Designing a minibinder for a Nocardioidaceae flavin reductase family protein

The target, a flavin reductase family protein from Nocardioidaceae: MSGTGSLGDRFKAGFRRHAAGVAIVVGETPDGPVGTTVSSVASVSAEPPILSLSLARTGTTGARLVGCSALTVFVLAARQDGLAATFADRQTERFTAEQGWVRDERGLVLPGAVATFRGRPAHVIPAGSSWLVLLDVDEVVLGAPDAPLVHHDRAYWTPAPVPETRAQRPLRVVEG

The starting design, a 75-residue minibinder: GELTPDERKALAINEAEVNDLSGYLNGLAGPNASPEKRAERKAYLERLLASYDDSEEDRDLRDLVERAIRKIEAQ

Predicted complex (target, then binder):
Amino acid sequence: MSGTGSLGDRFKAGFRRHAAGVAIVVGETPDGPVGTTVSSVASVSAEPPILSLSLARTGTTGARLVGCSALTVFVLAARQDGLAATFADRQTERFTAEQGWVRDERGLVLPGAVATFRGRPAHVIPAGSSWLVLLDVDEVVLGAPDAPLVHHDRAYWTPAPVPETRAQRPLRVVEG
Amino acid sequence: GELTPDERKALAINEAEVNDLSGYLNGLAGPNASPEKRAERKAYLERLLASYDDSEEDRDLRDLVERAIRKIEAQ
């Protein structure tokens, strides 16, 4: 319930201009899998491998995830925008076979994700309306190369290269 | 004294979080689970409990989780 022009409103407006990658974070609870779409995943350290993400405290999804002993982060491809929308919307059934979820000995798998990180929540830090989660990563699976999904200004996008200018390398002329 | 707009917003957010968590915990701590399932649920709730700090604003949330753990232990 922020008023127009409050610091909170300006904060949200500023972050609508911030482009971010899109992932689904998943965990196993005693009652089955839980997951949600996040655009807050960041690399923190390569050695040891650590990533961060934020989980909202409202609703139950964040609480259910921070109780999990392990979390999996699926970095989404641009073609998975429908799945990102599904896991951002509390009203739509999740983890159906039609969504592409399969299960193996390591747990849930999402074919088509451009990268998958598995790990343990090492630190879970309350931060206002969210938890900041530091995940100690113990497995990385790279998917087939594909365009990543981007979130910006409340919409989903696929990136494109910055157009080449005179500052880019000259065209190589094919001889012969 | 009278609450500021920021204080009223914070109270409303906390109340919603408490209500959402209470609903989930009532289902999770339900009776008739096997001993193995009860142990799994307890370990899970202990991790959830550790995610809240000692702040006064999280006291109700910690109390809810602690009560759910005790309810499982009493089964």
């Amino acid at each position: 319930m922020s008023g127009t022009g409050s610091l909170g409103d300006r904060f949200k407006a500023g972050f609508r201009r911030h482009a971010a990658g899109v992932a689904i974070v998943v965990g196993e609870t005693p009652d089955g899998p839980v997951g949600t779409t996040v655009s807050s995943v960041a690399s923190v350290s390569a050695e040891p491998p650590i990533l961060s993400l934020s989980l909202a405290r409202t609703g139950t999804t964040g609480a259910r995830l921070v109780g999990c002993s392990a979390l999996t982060v699926f970095v989404l491809a641009a073609r998975q925008d429908g799945l990102a929308a599904t896991f951002a919307d509390r009203q739509t059934e999740r983890f159906t076979a039609e969504q592409g979820w399969v299960r193996d000995e390591r747990g849930l798998v999402l074919p088509g994700a451009v990268a998958t990180f598995r790990g343990r929540p090492a630190h879970v830090i309350p931060a206002g309306s969210s938890w900041l989660v530091l995940l100690d990563v113990d497995e990385v699976v790279l998917g087939a190369p594909d365009a990543p999904l981007v979130h910006h200004d409340r919409a989903y996008w696929t990136p494109a290269p910055v157009p080449e200018t005179r500052a880019q390398r000259p065209l190589r002329v094919v001889e012969g | 004294g009278e609450l500021t707009p920021d204080e009223r917003k914070a109270l409303a957010i906390n109340e919603a979080e408490v209500n959402d968590l209470s609903g989930y915990l009532n289902g999770l701590a339900g009776p008739n689970a096997s001993p193995e399932k009860r142990a799994e649920r307890k370990a899970y709730l202990e991790r959830l409990l550790a995610s809240y700090d000692d702040s006064e604003e999280d006291r109700d949330l910690r109390d809810l989780v602690e009560r759910a753990i005790r309810k499982i232990e009493a089964q």

The site includes the target's loop around Pro30 and Asp31, a stretch from Arg57 to Ser69 that contains a short helix, and strands carrying Val124 and Trp131. The binder meets it mainly with its first two helices. All structures and outcomes here are computed, with every effect judged from a predicted interface and none confirmed by experiment. Each design mutates the running best, initially the starting design, and is compared with it.

What does L48E + D58T do to the binder? Predicted binding is far weaker, and no reliable pose emerges. In the starting design, Leu48 of the second helix rests on the target's Ala63, and Asp58 of the third forms a salt bridge with the target's Arg57. Putting a charge against a nonpolar patch and removing a charge pair could each be costly, but their effects cannot be separated here.

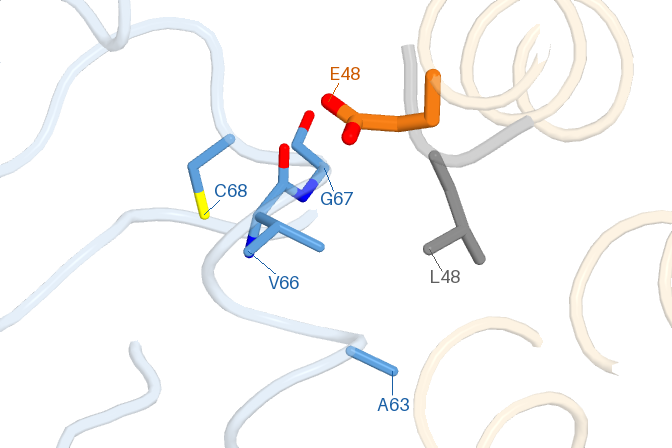
L48E laid onto the earlier pose near the target's Ala63, Val66 and Gly67, with the old side chain in gray, the new one in orange and target residues in blue. Only one of the repeated predictions is pictured each time, with dashes for its possible hydrogen bonds; the discussion ignores those that don't recur across predictions.

How does Y24G + R47W fare? It is predicted to bind much worse, with no dependable placement on the target. The binder's Tyr24, in the first helix, lies against the target's Thr60 and Arg64. Its Arg47, in the second, touches the target's Ser69 and Gly67 and hydrogen-bonds to the Gly67 backbone. Glycine removes the ring and tends to loosen helices, while tryptophan lacks arginine's flexible reach, so either could be responsible.

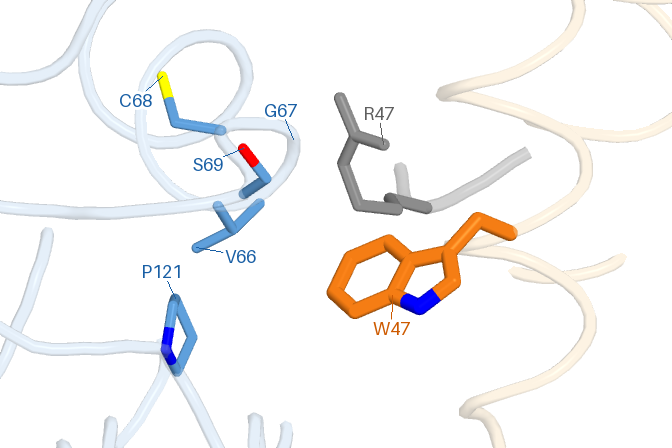
R47W laid onto the earlier pose near the target's Gly67, Cys68 and Ser69.

Does I13L make a difference? Predicted binding is essentially unchanged. Ile13, in the binder's first helix, only grazes the target's Thr58, and leucine makes no lasting contact, so a swap between similar side chains probably matters little here. The starting design remains the running best.

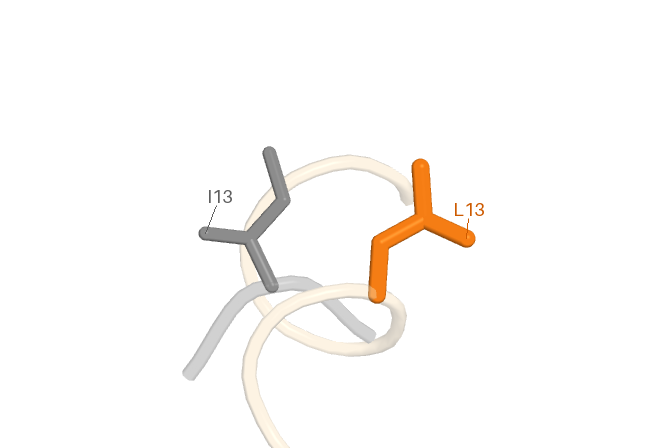
I13L with the old binder laid onto the new pose, and no target residue near enough to draw.

What happens with E17M + S51W? The modelled interface improves. In the binder's first helix, Met17 gives up glutamate's salt bridge to the target's Arg57 but still lies against that residue and also reaches Thr58. In the second helix, Trp51 keeps serine's contacts with the target's Val66, Val124 and Trp131 and adds His123. A hydrogen bond to the Val66 backbone replaces the backbone bond to Trp131.

The binder's Arg47 and Asp53 lose their packing on the target's Gly67 and Pro126, respectively. Broader nonpolar coverage plausibly outweighs these losses, though neither mutation can take the credit alone. Both enter the running best.

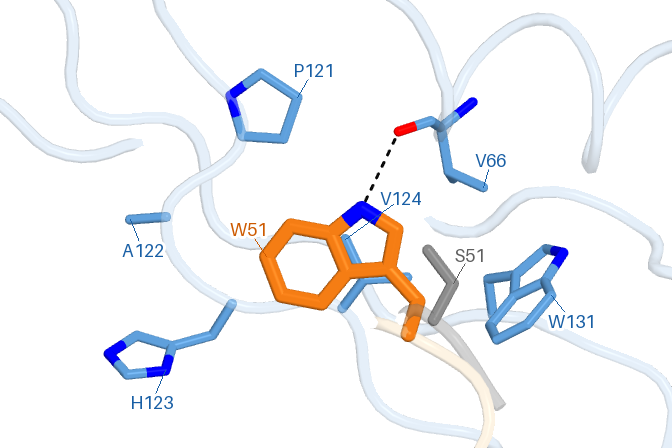
S51W with the target's Val66, His123, Val124 and Trp131.

What follows from R47P? This design is expected to be a much weaker binder, and its pose is uncertain. Proline cannot supply the hydrogen bond from the binder's Arg47 to the target's Gly67 backbone, and it is poorly shaped to reach Ser69. It may also distort the second helix, so the result need not reflect lost contacts alone.

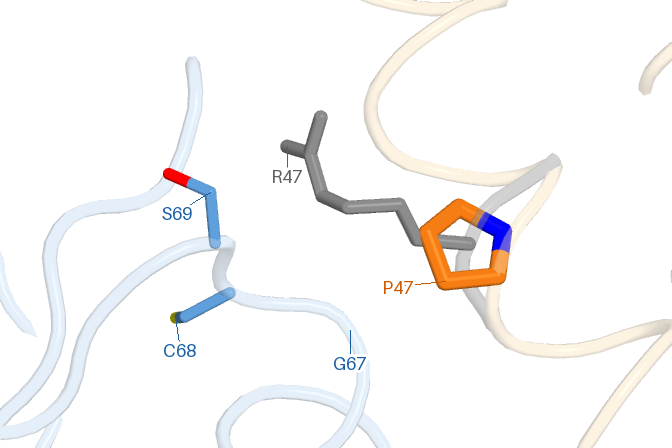
R47P beside the target's Gly67, Cys68 and Ser69.

How does Y24F + R47T compare? The modelled interface deteriorates sharply, leaving no trustworthy pose. Phenylalanine preserves the ring that faces the target's Thr60 and Arg64, dropping only the hydroxyl. Threonine is much shorter than arginine and probably cannot reach the target's Gly67 backbone. That is the larger chemical change, but the pairing leaves the cause open.

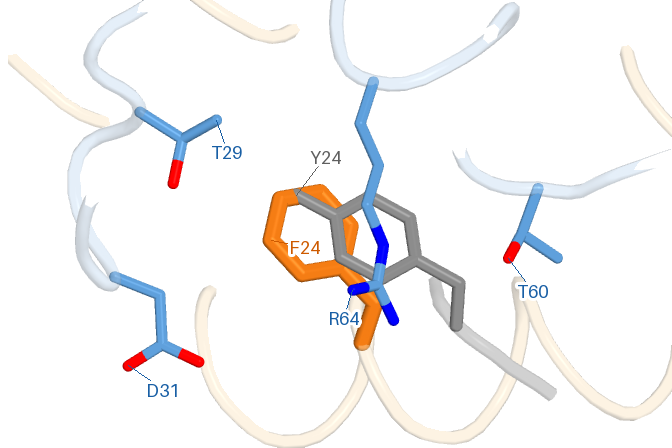
Y24F near the target's Thr29, Asp31, Thr60 and Arg64.

And what about Y24D + R47L? It is predicted to bind far more weakly, again without a convincing pose. Aspartate could in principle pair with the target's Arg64, but it lacks tyrosine's broad packing surface. Leucine suits a helix, yet its side chain offers no hydrogen bond to the target's Gly67. Losing that bond is a plausible thread through the designs that replace the binder's Arg47, although each has another possible explanation.

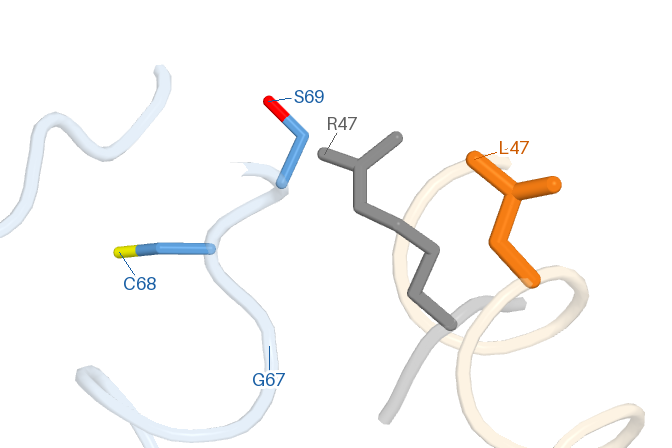
R47L laid onto the earlier pose beside the target's Gly67, Cys68 and Ser69.

What is the effect of M17F + L48V? Predicted binding is much weaker, and the binder cannot be placed with confidence. A rigid ring may fit less well than flexible methionine along the target's Arg57 and Thr58. Valine is shorter than leucine and less favorable in a helix, so it may fall short of the target's Ala63. Both mutations stay nonpolar, which suggests that shape matters at one or both positions.

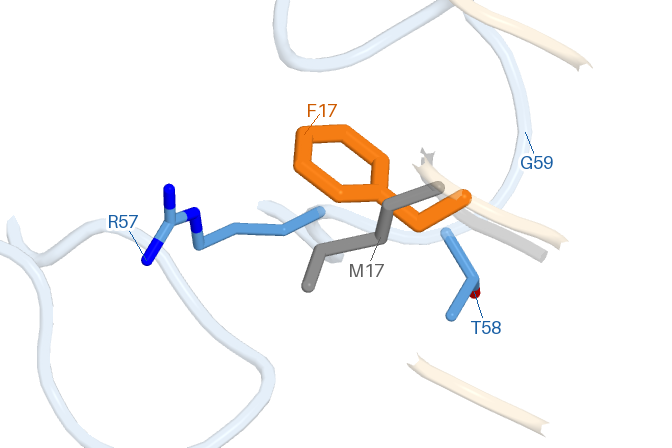
M17F laid onto the earlier pose near the target's Arg57, Thr58 and Gly59.

Where does D20N + A29L lead? This design is expected to be a stronger binder. Asp20, in the binder's first helix, touches the target's Gly59 and hydrogen-bonds to its backbone, whereas Asn20 bonds to the Thr58 backbone instead. A neutral amide can both donate and accept hydrogen bonds, which may suit this loop. The binder's Arg47 also regains its packing on the target's Gly67.

The binder's loop position 29 has no stable target contact as alanine or leucine, although an indirect contribution remains possible. Both mutations are carried forward.

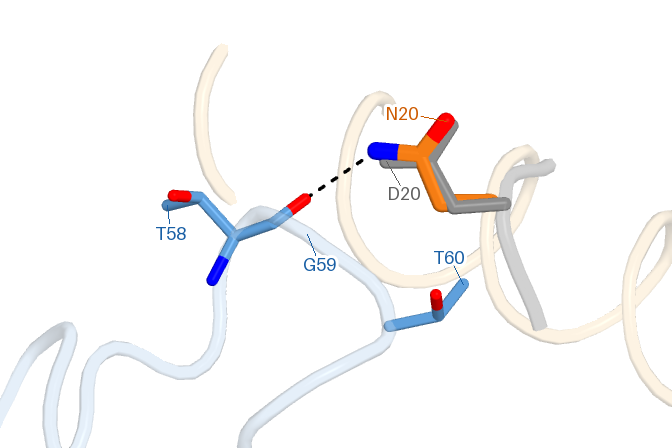
D20N beside the target's Thr58, Gly59 and Thr60.

What does Y44H bring? It is predicted to bind more tightly. Like tyrosine, histidine at this position in the binder's second helix sits against the target's Pro30, Arg64, Gly67 and Cys68 and hydrogen-bonds to the Arg64 backbone, though it no longer touches Thr29. Elsewhere, the binder's Lys37 gains packing on the target's Pro30, and its Leu48 reaches the target's Trp131. The smaller ring may let the helix settle closer. His44 joins the running best.

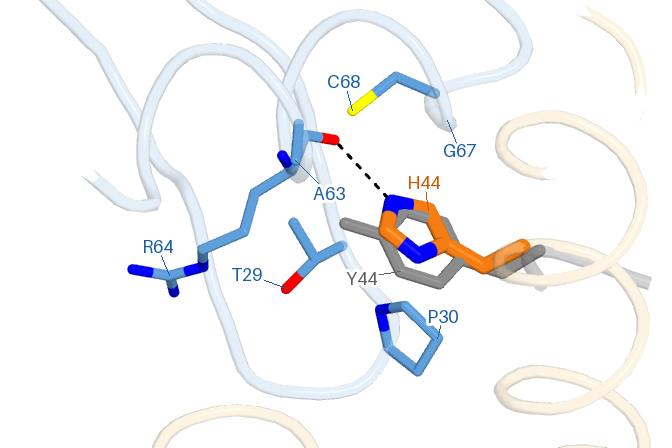
Y44H among the target's Pro30, Arg64, Gly67 and Cys68.

How does the binder respond to L48F + D58Q? It is predicted to bind much worse. Phe48 keeps leucine's contacts with the target's Ala63 and Trp131 and adds Val66, but the binder's Trp51 loses contact with Trp131, perhaps through crowding. The binder's Gln58 touches the target's Pro126 and forms no salt bridge with Arg57. Either loss could matter, and the new contacts evidently do not compensate.

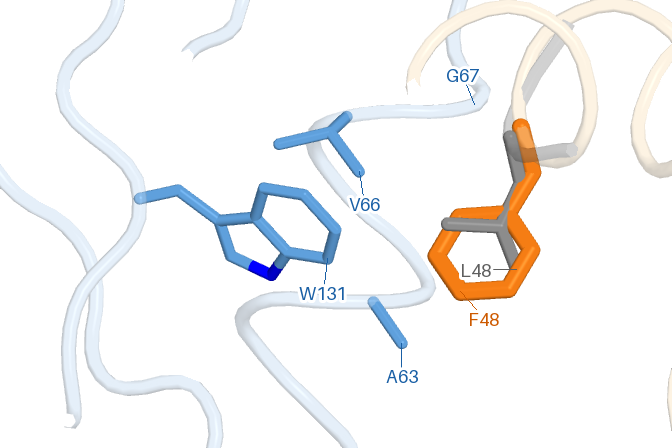
L48F near the target's Ala63, Val66, Gly67 and Trp131.

What comes of L21Q + R41M? The modelled interface deteriorates greatly. Leu21, in the binder's first helix, only brushes the target's Thr60 and Ala63, and polar Gln21 also makes just glancing contact. In the second helix, Met41 still rests on the target's Pro30 but loses arginine's salt bridge to Asp31.

The binder's His44 moves its hydrogen bond from the target's Arg64 backbone to that of Gly67 and picks up Thr29, while its Leu48 and Trp51 both leave the target's Trp131. This suggests that the whole helix shifts, through either mutation or both.

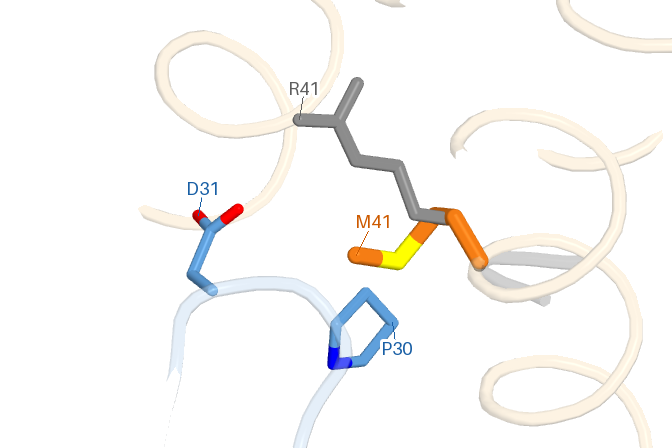
R41M beside the target's Pro30 and Asp31.

What does L21A do on its own? Predicted binding is far weaker, with no reliable pose. The light contacts of the binder's Leu21 do not explain so large an effect. Its nonpolar bulk may support the binder's helices or fill space beneath the interface, a role that both alanine and glutamine would serve poorly.

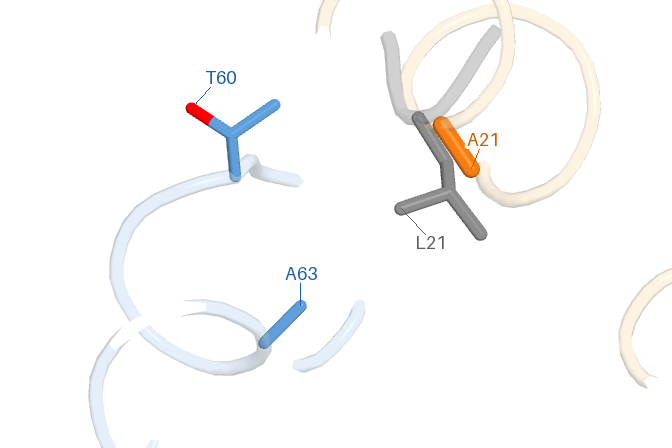
L21A near the target's Thr60 and Ala63.

How does Y52L turn out? It is expected to be a far weaker binder. Tyr52, in the loop after the binder's second helix, lies against the target's Trp131, which leucine hardly reaches. The binder's Leu48 and Trp51 lose Trp131 too, and its Met17 loses the target's Thr58. New contacts from the binder's Leu21, Tyr24 and His44, to the target's Ala63, Arg64 and Thr29 respectively, do not offset this. The tyrosine ring probably helps organize the cluster around Trp131.

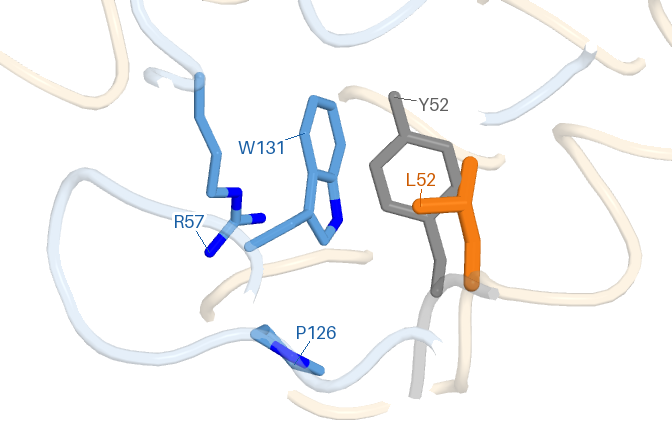
Y52L near the target's Arg57, Pro126 and Trp131.

What changes with E57P? The modelled interface is about as good as before. Position 57 in the binder's third helix holds no lasting target contact with either residue. The binder's Asp53 gains contact with the target's Pro126, while its Trp51 loses the target's Ala122. Proline may be tolerated because it falls near the start of the helix, but the mutation is not kept.

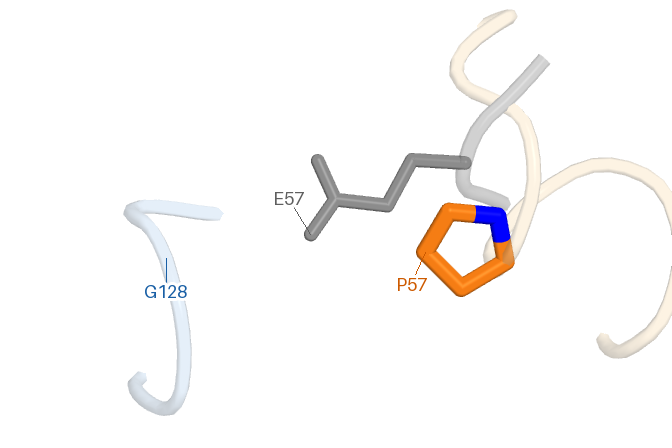
E57P near the target's Gly128.

The best design overall carries E17M + D20N + A29L + Y44H + S51W. It is predicted to bind far better than the starting design, and its modelled interface is a confident one.

Its sequence: GELTPDERKALAINEAMVNNLSGYLNGLLGPNASPEKRAERKAHLERLLAWYDDSEEDRDLRDLVERAIRKIEAQ

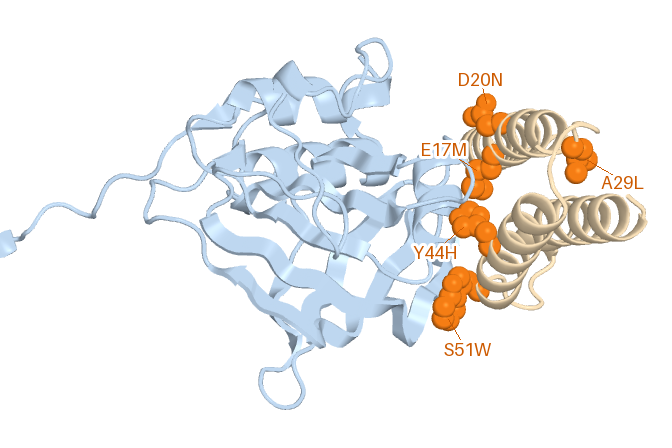
The final complex, with the target in pale blue, the binder in pale orange and side chains that differ from the start as orange spheres.

For this target, the predictions favor a nonpolar and aromatic cluster of the binder's Leu48, Trp51 and Tyr52 around the target's Trp131, extending to Ala63, Val66 and Val124. They favor a compact, hydrogen-bonding ring at binder position 44 and a long donor such as Arg47 for the target's Gly67 backbone. The binder's Lys37, Glu40 and Arg41 cover the target's Pro30, while its Arg41 and Asp58 pair with the target's Asp31 and Arg57, though neither salt bridge is tested in isolation.

In the binder's first helix, the predictions favor the bulk of Leu21 and, on evidence from paired mutations, flexible Met17 and neutral Asn20 by the target's Thr58, with Tyr24 against Thr60 and Arg64. The binder's Lys9 remains close to the like-charged Lys12 of the target, an untested position. The predictions argue against proline at binder position 47, trimming Leu21 or removing the ring of Tyr52, and they suggest caution with any change that loosens the hold on the target's Trp131.